Mutating a helical minibinder against a bacterial HxlR-type protein

The surface covered by the binder ran across helices, strands and a proline-containing loop of the target, a bacterial HTH hxlR-type domain-containing protein. It was rich in positively charged arginines, with nonpolar patches and a few neutral polar side chains between them. The binder was a helical miniprotein of 73 residues. Every structure here came from a model, and every effect on binding was predicted by scoring those modelled interfaces, with nothing measured.

Target sequence: MGTFDERRLFEEWVAVHGRDCPSRTVIEVLANKWALYVLGAIRRYERPMRFSELRRLLDGITQKMLTQTLRSLERDGLIRRDVYPTVPPRVEYGLTPLGVDVGRLTNAVAEWAVENVDQILASRSAFDEKAAEAVRPL

Starting binder sequence: MSKEEKEKEKLREEAFKLLVEAREKFLKNKSPENKEELETAVDYFIPASADNPDYKSEYIDEVFKLRDDYLSQ

Structure prediction before any mutation:
């Protein structure tokens, strides 16, 4: 069952003629780390989140990048933006049902990264040490 | 300017006024309640100014610096 689905997926959007496949454009959520981090943050805290909360959690994100990411996720129907009539008005972002569903994938990515980070860092260090030796005269 | 452009400008100006008020209140008394009001005002201002990123940009940078300094302490 899954084997046939994987072959079909490859043909639809990995091959050259698949560039215009609508499903391929959806995978861009997984290719955008800030989108993954935003979805993961809202999922982890299990409540609607404010811009300032998300910016605080996502070290290194700029205001512009977070704003663009939130707009993109809202446009894709993965989050919803709620405005409450307080003074000042309160704005919160929560997951839609579709956003909850894709959050399972983002969680799996994060779990894999945590489990494997030490091995990856060791590989990076070995690579960098070898590259530095290559430039030294003998 | 169009009616729609004037309405967007008015909303942006109103959001900025609320932000200024919240910042002034926080500077006078750095209580958790005033911190919360400042954060709420920022959260409202960001979408209201998204189409014009230069609108009051120097002031906004100082607001973010103020919040970052407070959080780091």
């Amino acid at each position: 069952m899954g084997t046939f689905d994987e072959r079909r997926l490859f043909e639809e959007w990995v091959a050259v003629h698949g560039r215009d496949c609508p499903s391929r454009t959806v995978i861009e959520v997984l290719a955008n780390k800030w989108a993954l981090y935003v979805l993961g943050a809202i999922r982890r805290y299990e409540r609607p989140m404010r811009f300032s909360e998300l910016r605080r959690l996502l070290d290194g994100i700029t205001q512009k990048m977070l704003t663009q990411t939130l707009r993109s996720l809202e446009r894709d129907g993965l989050i919803r933006r709620d405005v409450y009539p307080t003074v000042p008005p309160r704005v919160e972002y929560g997951l839609t049902p579709l956003g909850v569903d894709v959050g399972r994938l983002t969680n799996a990515v994060a779990e894999w990264a945590v489990e494997n980070v030490d091995q990856i860092l060791a590989s990076r260090s070995a690579f960098d040490e070898k590259a530095a030796e290559a430039v030294r005269p003998l | 300017m169009s009616k729609e452009e004037k309405e967007k400008e008015k909303l942006r100006e109103e959001a900025f006024k609320l932000l200024v008020e919240a910042r002034e209140k926080f500077l006078k008394n750095k209580s958790p309640e005033n911190k919360e009001e400042l954060e709420t005002a920022v959260d409202y201002f960001i979408p209201a100014s998204a189409d014009n990123p230069d609108y009051k940009s120097e002031y906004i940078d100082e607001v973010f610096k103020l919040r970052d300094d407070y959080l780091s302490q």

At the start, the binder's second helix made most of the contacts, stretching from the target's Pro88 loop past Arg50, Phe51 and Ser52 toward Gln63. Its first and third helices and a connecting loop supplied the rest. Each mutant was built on and compared with the parent sequence, meaning the best design up to that point. All mutations refer to the binder.

The p.Ile60Leu mutant was about level with the parent sequence by the score. Ile60, in the third helix, only grazed the target's Gln63, whereas leucine rested against it. The two side chains are equal in size and differ in branching, and the closer contact brought no predicted benefit. Isoleucine was kept.

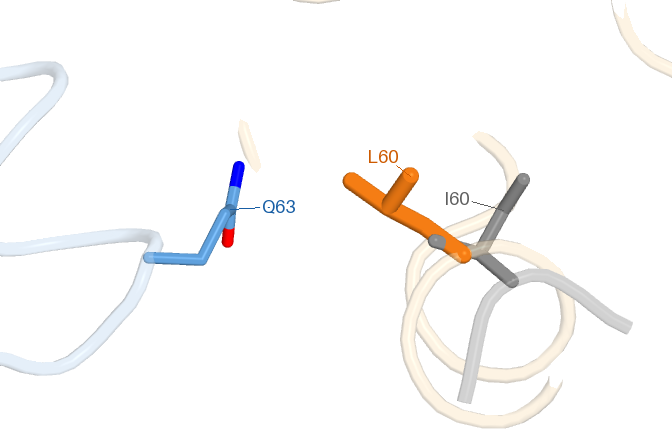
Close-up of p.Ile60Leu near the target's Gln63, with the old side chain in gray, the new one in orange and target residues in blue. Dashes in these pictures mark polar contacts in a single prediction; a bond that most other predictions lack is treated as absent in the text.

The double mutation p.Pro47Asp/p.Ala50Asn was predicted to stabilize the complex. Pro47, in the second helix, had hardly reached the target's Arg81, but aspartate formed a salt bridge with it and also lay against the target's Val91. In the following loop, Ala50 had leaned on the target's Arg71, and asparagine made a hydrogen bond to that residue. The binder's Ile46 lost contact with the target's Thr67. Both new side chains offered oxygen atoms to an arginine-rich surface, a plausible source of the gain, though this mutant could not separate their contributions. It became the parent sequence.

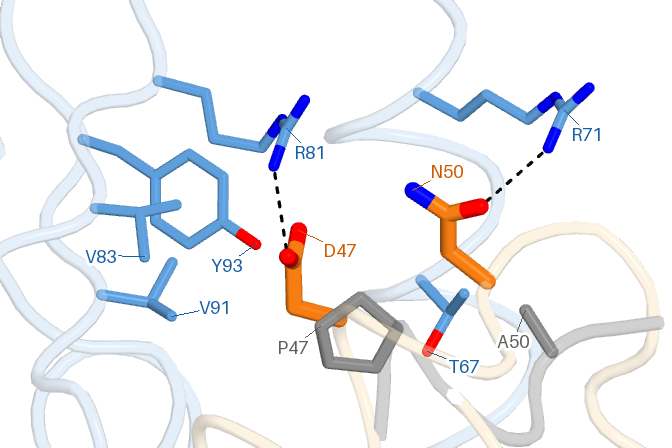
Close-up of p.Pro47Asp/p.Ala50Asn with the target's Thr67, Arg71, Arg81 and Val91.

With p.Phe64Met, the predicted stability hardly moved. The Phe64 ring in the third helix had lain against the target's Arg55 and Gln63, which the more flexible methionine merely brushed. The binder also lost the salt bridge from its Asp68 to the target's Arg55, and the contact of its Leu71 with the target's Arg56. These losses cost surprisingly little, but phenylalanine stayed.

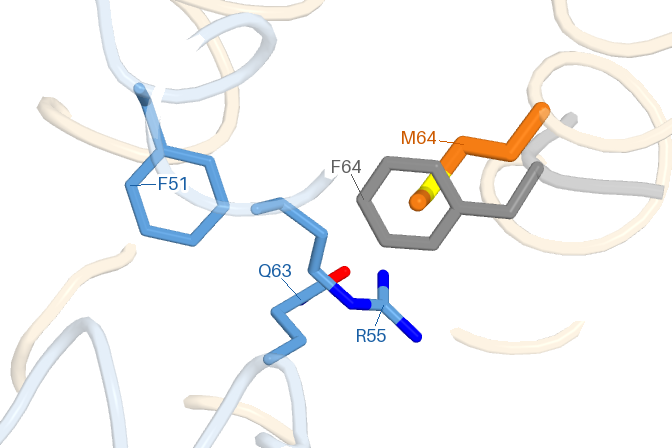
Close-up of p.Phe64Met with the target's Phe51, Arg55 and Gln63.

The p.Leu18Trp mutant was far inferior by the score. Leu18, in the first helix, had touched the target's Pro88. Tryptophan reached both Pro88 and Val87 of the target, but the binder's Ala41 lost its own contact with Pro88. The bulky ring may have disturbed the way the two helices cradled this loop, so that touching more of the target gave a poorer fit. Leucine was retained.

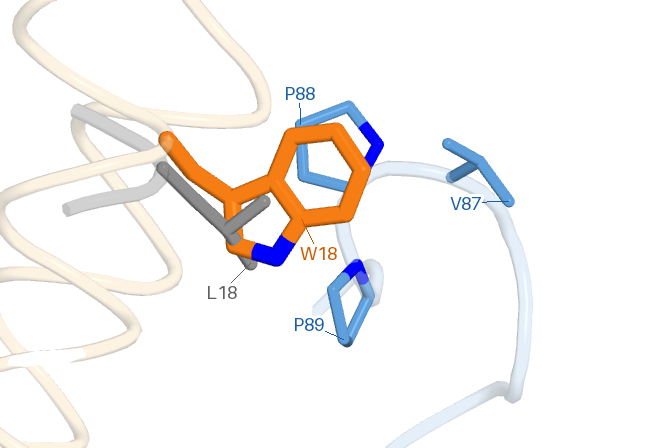
Close-up of p.Leu18Trp with the target's Val87, Pro88 and Pro89.

For p.Thr40Tyr, the score showed no real difference. Thr40, in the second helix, had hydrogen bonded to the target's Arg50 and sat against its Pro88 and Arg90. Tyrosine lay against the two arginines, giving up the hydrogen bond and the proline contact, while the binder's Glu36 lost its salt bridges to both. Aromatic rings pair well with arginine side chains, which perhaps offset those losses. The parent sequence was unchanged.

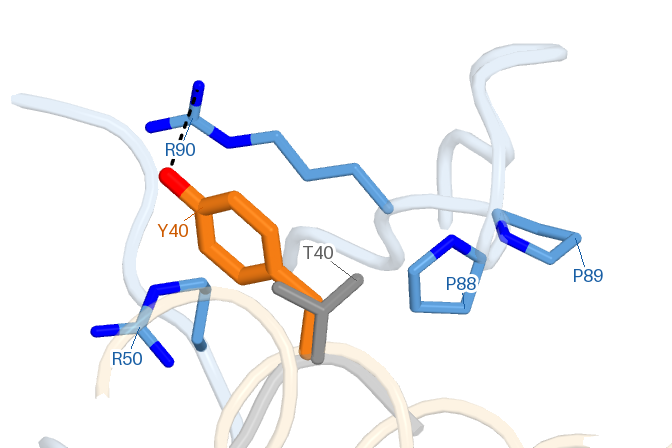
Close-up of p.Thr40Tyr with the target's Arg50, Pro88 and Arg90.

The p.Asp43Asn mutation was predicted to destabilize the complex severely. From the middle of the second helix, Asp43 had formed a salt bridge with the target's Arg50 and hydrogen bonds with both the side chain and backbone of its Ser52. The mutant could not be placed reliably on the target. Asparagine has nearly the same shape but no charge, and it swaps one accepting oxygen for a hydrogen-bond donor. The site therefore seemed to need the carboxylate itself, and aspartate was kept.

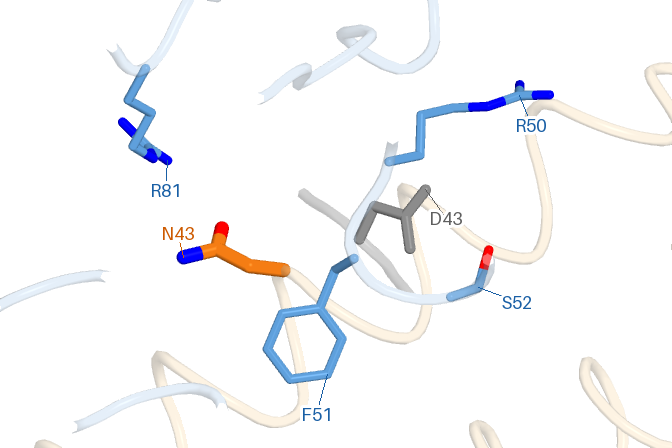
Close-up of p.Asp43Asn with the target's Arg50, Phe51 and Ser52.

By the score, p.Glu39Asp/p.Ala41Glu was inferior to the parent sequence. In the second helix, Glu39 had formed a salt bridge with the target's Arg56, whereas the shorter aspartate only rested on the target's Ser52. Glu41 touched the target's Pro88 as alanine had, but the binder's Leu18 and Glu37 lost that proline, and its Thr40 lost the target's Arg90. Either the reduced reach at 39 or a larger, charged group beside the proline could have been responsible. Neither mutation was adopted.

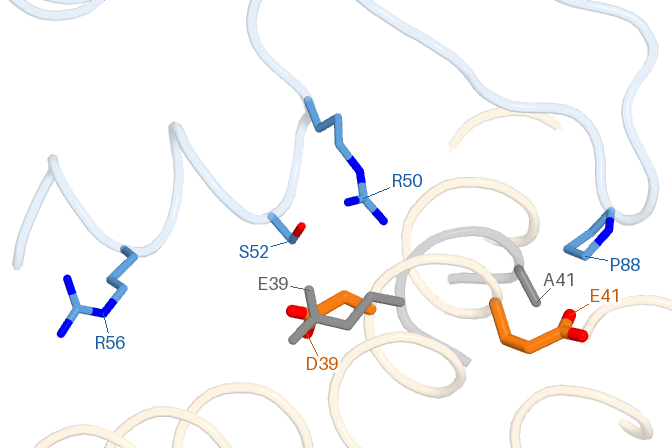
Close-up of p.Glu39Asp/p.Ala41Glu with the target's Ser52, Arg56 and Pro88.

A large predicted destabilization followed p.Glu36Lys/p.Asp47Phe. Glu36 had made salt bridges with the target's Arg50 and Arg90, and Asp47 with its Arg81. The mutant had no dependable binding arrangement in which to examine new contacts. Removing acids from two widely spaced points on the second helix, and putting a positive charge at one, probably spoiled the electrostatic match, though the blame could not be divided. Both acids stayed.

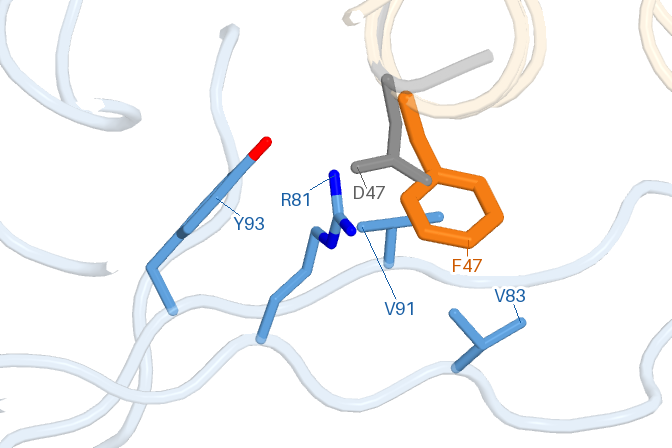
Close-up of p.Asp47Phe from the double mutant, with the target's Arg81, Val83, Val91 and Tyr93.

The p.Ile60Val mutant proved superior by the score. Valine, one carbon smaller, settled against the target's Gln63, which isoleucine had only grazed. The binder's Pro53 gained a backbone hydrogen bond to Gln63, its Arg67 bonded to the backbone of the target's Ser52, and its Phe64 traded contact with Gln63 for Ser52. The salt bridge between the binder's Glu39 and the target's Arg56 was lost. Leucine had also touched Gln63 without benefit, so the smaller size may have mattered more, letting this part of the binder seat differently. This mutant became the parent sequence.

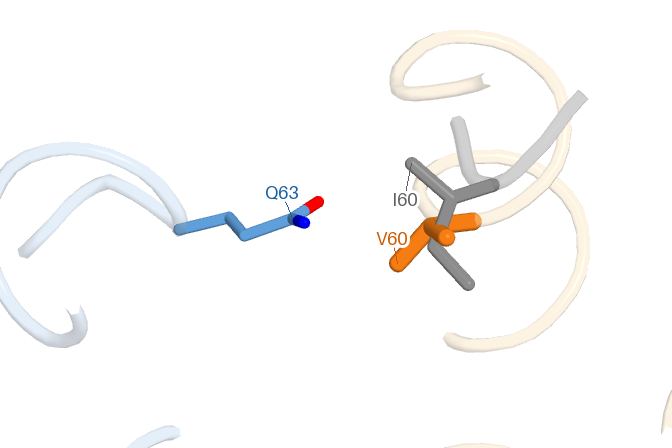
Close-up of p.Ile60Val with the target's Gln63.

Restoring alanine in the loop with p.Asn50Ala was predicted to be roughly neutral. Asn50 had made a backbone hydrogen bond with the target's Arg71, while alanine only skimmed the target's Thr67 and Arg71. The binder's Glu39 regained the target's Arg56, its Asp68 lost a salt bridge to that arginine, and its Arg67 lost the bond to the target's Ser52. Asparagine thus appeared dispensable in this background, suggesting that Asp47 had supplied much of the earlier joint gain. Asn50 nevertheless remained.

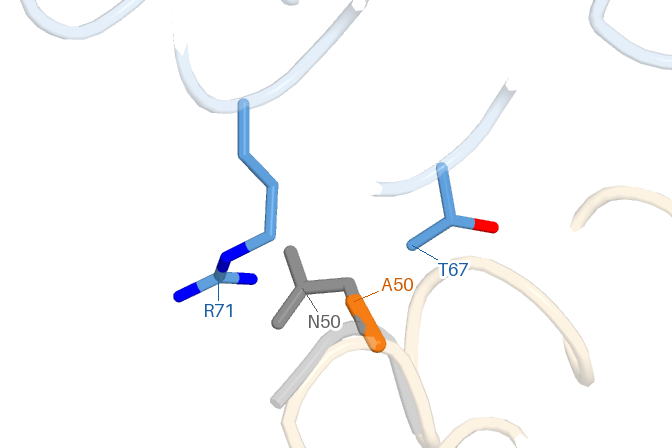
Close-up of p.Asn50Ala with the target's Thr67 and Arg71.

The score placed p.Ile46Asn far below the parent sequence. Ile46, in the second helix, had nestled against the target's Phe51 and Gln63. Asparagine kept both contacts and added a hydrogen bond to Gln63, but the bonds that the binder's Pro53 and Arg67 had made were lost, and its Glu39 switched from the target's Arg50 to Arg56. A polar amide was probably a poor cover for the phenylalanine ring, and one new hydrogen bond did not repay the loss of nonpolar packing. Isoleucine was retained.

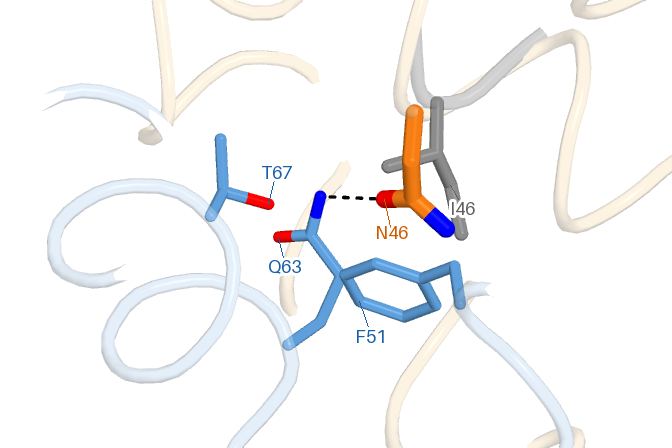
Close-up of p.Ile46Asn with the target's Phe51, Gln63 and Thr67.

Together, p.Tyr44Trp/p.Phe64His were predicted to destabilize the complex. Tyr44, in the second helix, had rested on the target's Pro89, and tryptophan extended that contact to the target's Val91. Phe64 had covered the target's Phe51, Ser52 and Arg55, of which histidine kept only Arg55 while adding a hydrogen bond to the target's Gln63. The binder's Arg67 and Asp68 lost their bonds to the target's Ser52 and Arg56, respectively, although its Glu39 regained Arg56. Since methionine had been tolerated at 64, histidine's polarity was one possible cause, and tryptophan's bulk at 44 was another. Both were discarded.

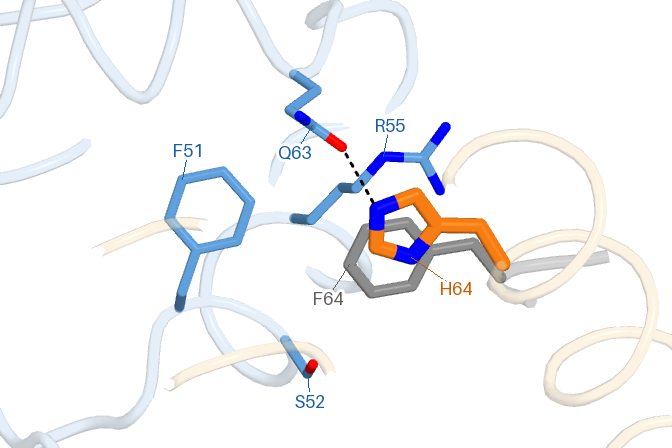
Close-up of p.Phe64His from the double mutant, with the target's Phe51, Ser52, Arg55 and Gln63.

The p.Glu37Lys/p.Asp43Lys mutant was greatly inferior by the score. Glu37 had lain against the target's Pro88, and Asp43 had held the target's Ser52 through hydrogen bonds. With both charges reversed, the model found no convincing placement for the binder. Lysine cannot accept those bonds and would likely be repelled by the nearby arginines. Losing Asp43 could have sufficed, given the asparagine result, so little was learned about position 37. The parent sequence stood.

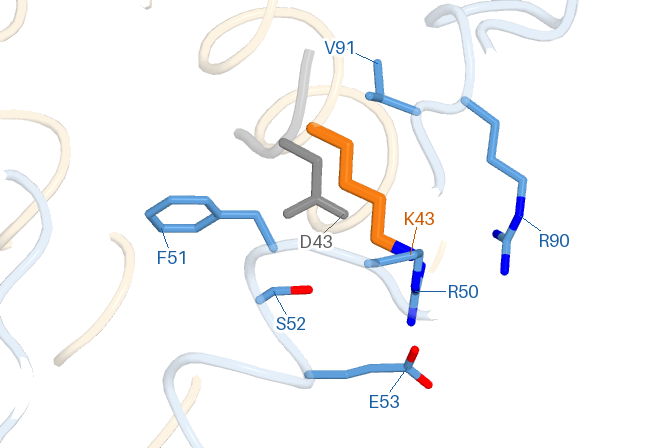
Close-up of p.Asp43Lys from the double mutant, laid onto the parent's pose, with the target's Arg50, Phe51 and Ser52.

For p.Asp43Tyr/p.Arg67Gln, the prediction was a strongly destabilized complex. Tyrosine lay against the target's Val91 in place of aspartate's bonds to Ser52. In the third helix, Arg67 had bonded to the backbone of the target's Ser52 and pressed against its like-charged Arg56, while glutamine made no consistent contact. The binder shifted on the target, with its Glu36 and Glu39 losing the target's Arg50 and its Glu37 leaving Pro88. Any relief from charge repulsion was apparently outweighed by losing both holds on Ser52. Neither mutation was carried forward.

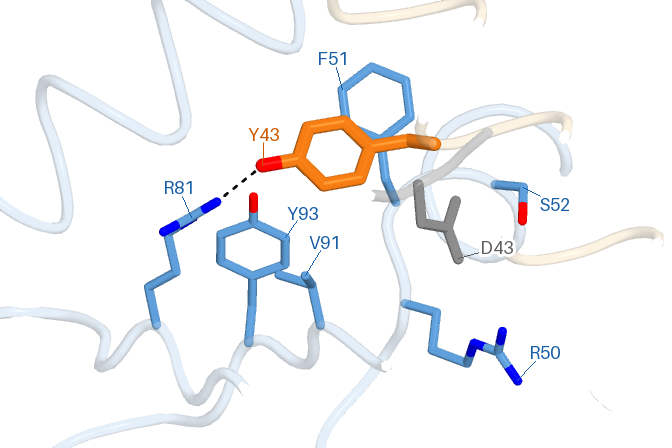
Close-up of p.Asp43Tyr from the double mutant, with the target's Arg50, Ser52 and Val91.

On its own, p.Glu39Asp was inferior by the score. In this parent sequence, Glu39 formed a salt bridge with the target's Arg50, whereas aspartate scarcely reached the target's Arg50 or Ser52. The charge was the same, so the missing methylene group most likely left the carboxylate short of its partner, consistent with the earlier double mutant. Glutamate was kept.

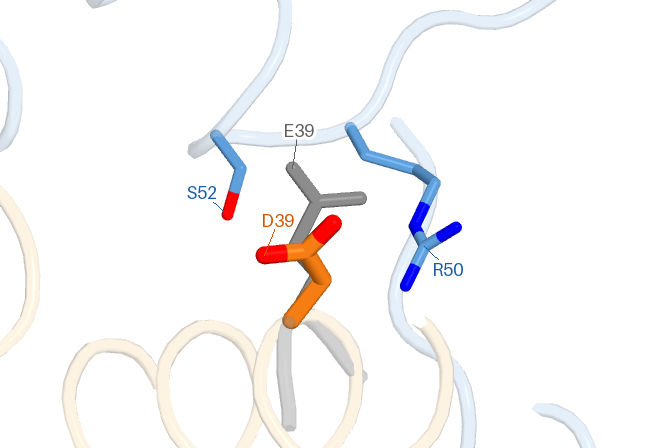
Close-up of p.Glu39Asp with the target's Arg50 and Ser52.

The pair p.Glu39Gln/p.Asp43Gln was predicted to destabilize the complex greatly. Glu39 had paired with the target's Arg50 and Asp43 with its Ser52, and the mutant yielded no trustworthy arrangement. Glutamine preserved the length at 39 and added length at 43, but neutralized both. This again pointed to a need for negative charge here, without isolating the role of position 39. The mutant was set aside.

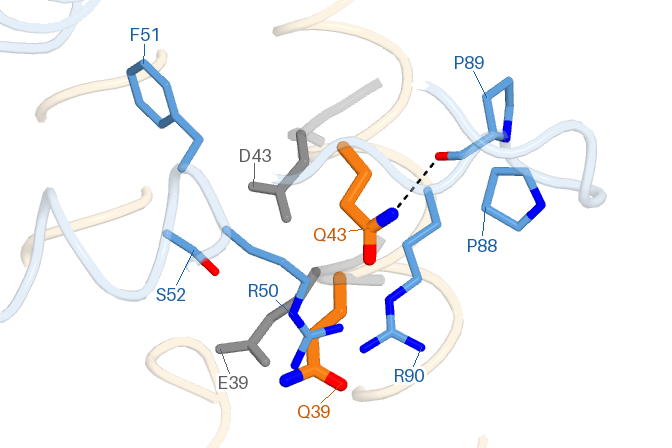
Close-up of p.Glu39Gln/p.Asp43Gln with the target's Arg50, Phe51 and Ser52.

The p.Glu37Ile/p.Ser72Ala mutant came out superior by the score. Glu37 had rested on the target's Pro88, which isoleucine touched only lightly, and neither serine nor alanine at 72, in the third helix, had a lasting target contact. The contacts did not explain the gain. Removing a charge beside the proline or alanine's preference for helices might have helped, but neither was tested separately. Both mutations were kept.

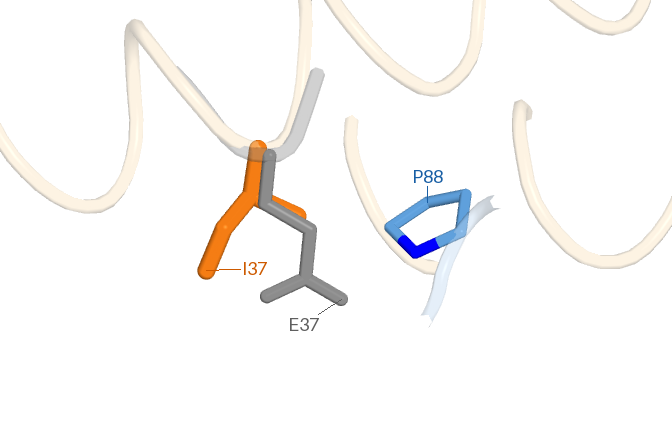
Close-up of p.Glu37Ile from the double mutant, with the target's Pro88.

The best design overall therefore carried p.Glu37Ile/p.Pro47Asp/p.Ala50Asn/p.Ile60Val/p.Ser72Ala. It was far superior to the starting binder by the score, and its interface was modelled with confidence.

Final binder sequence: MSKEEKEKEKLREEAFKLLVEAREKFLKNKSPENKEILETAVDYFIDASNDNPDYKSEYVDEVFKLRDDYLAQ

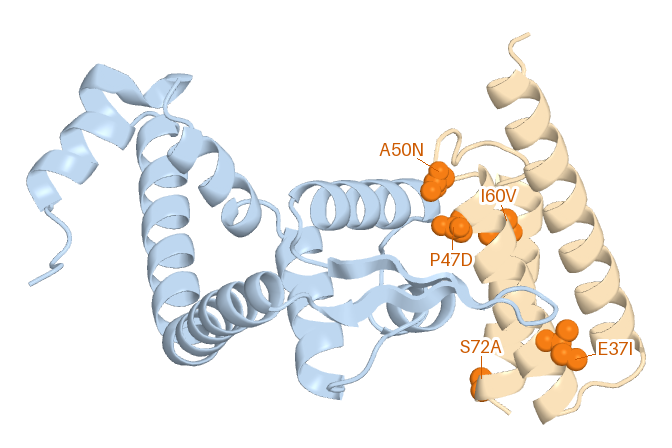
The final complex, with the target in pale blue, the binder in pale orange and the side chains that differ from the start as orange spheres.

Taken together, the predictions favored an acidic second helix laid across the target's arginines. The binder's Asp43 had the strongest support, pairing with the target's Arg50 and Ser52, and every mutant that replaced it fared far worse. Position 39 was better served by the reach of glutamate than by aspartate. The binder's Glu36 and Asp47 added salt bridges to the target's Arg50 and Arg81, respectively, although neither was tested alone.

Between the charges, the predictions favored well-fitted nonpolar side chains on the binder: isoleucine at 46 against the target's Phe51, a small valine at 60 beside its Gln63, and leucine over tryptophan at 18 near its Pro88. Binder positions 40, 50 and 64 tolerated tyrosine, alanine and methionine, respectively. The changes to avoid were neutralizing or reversing the central acids, crowding the proline loop, and exchanging nonpolar packing for a lone hydrogen bond.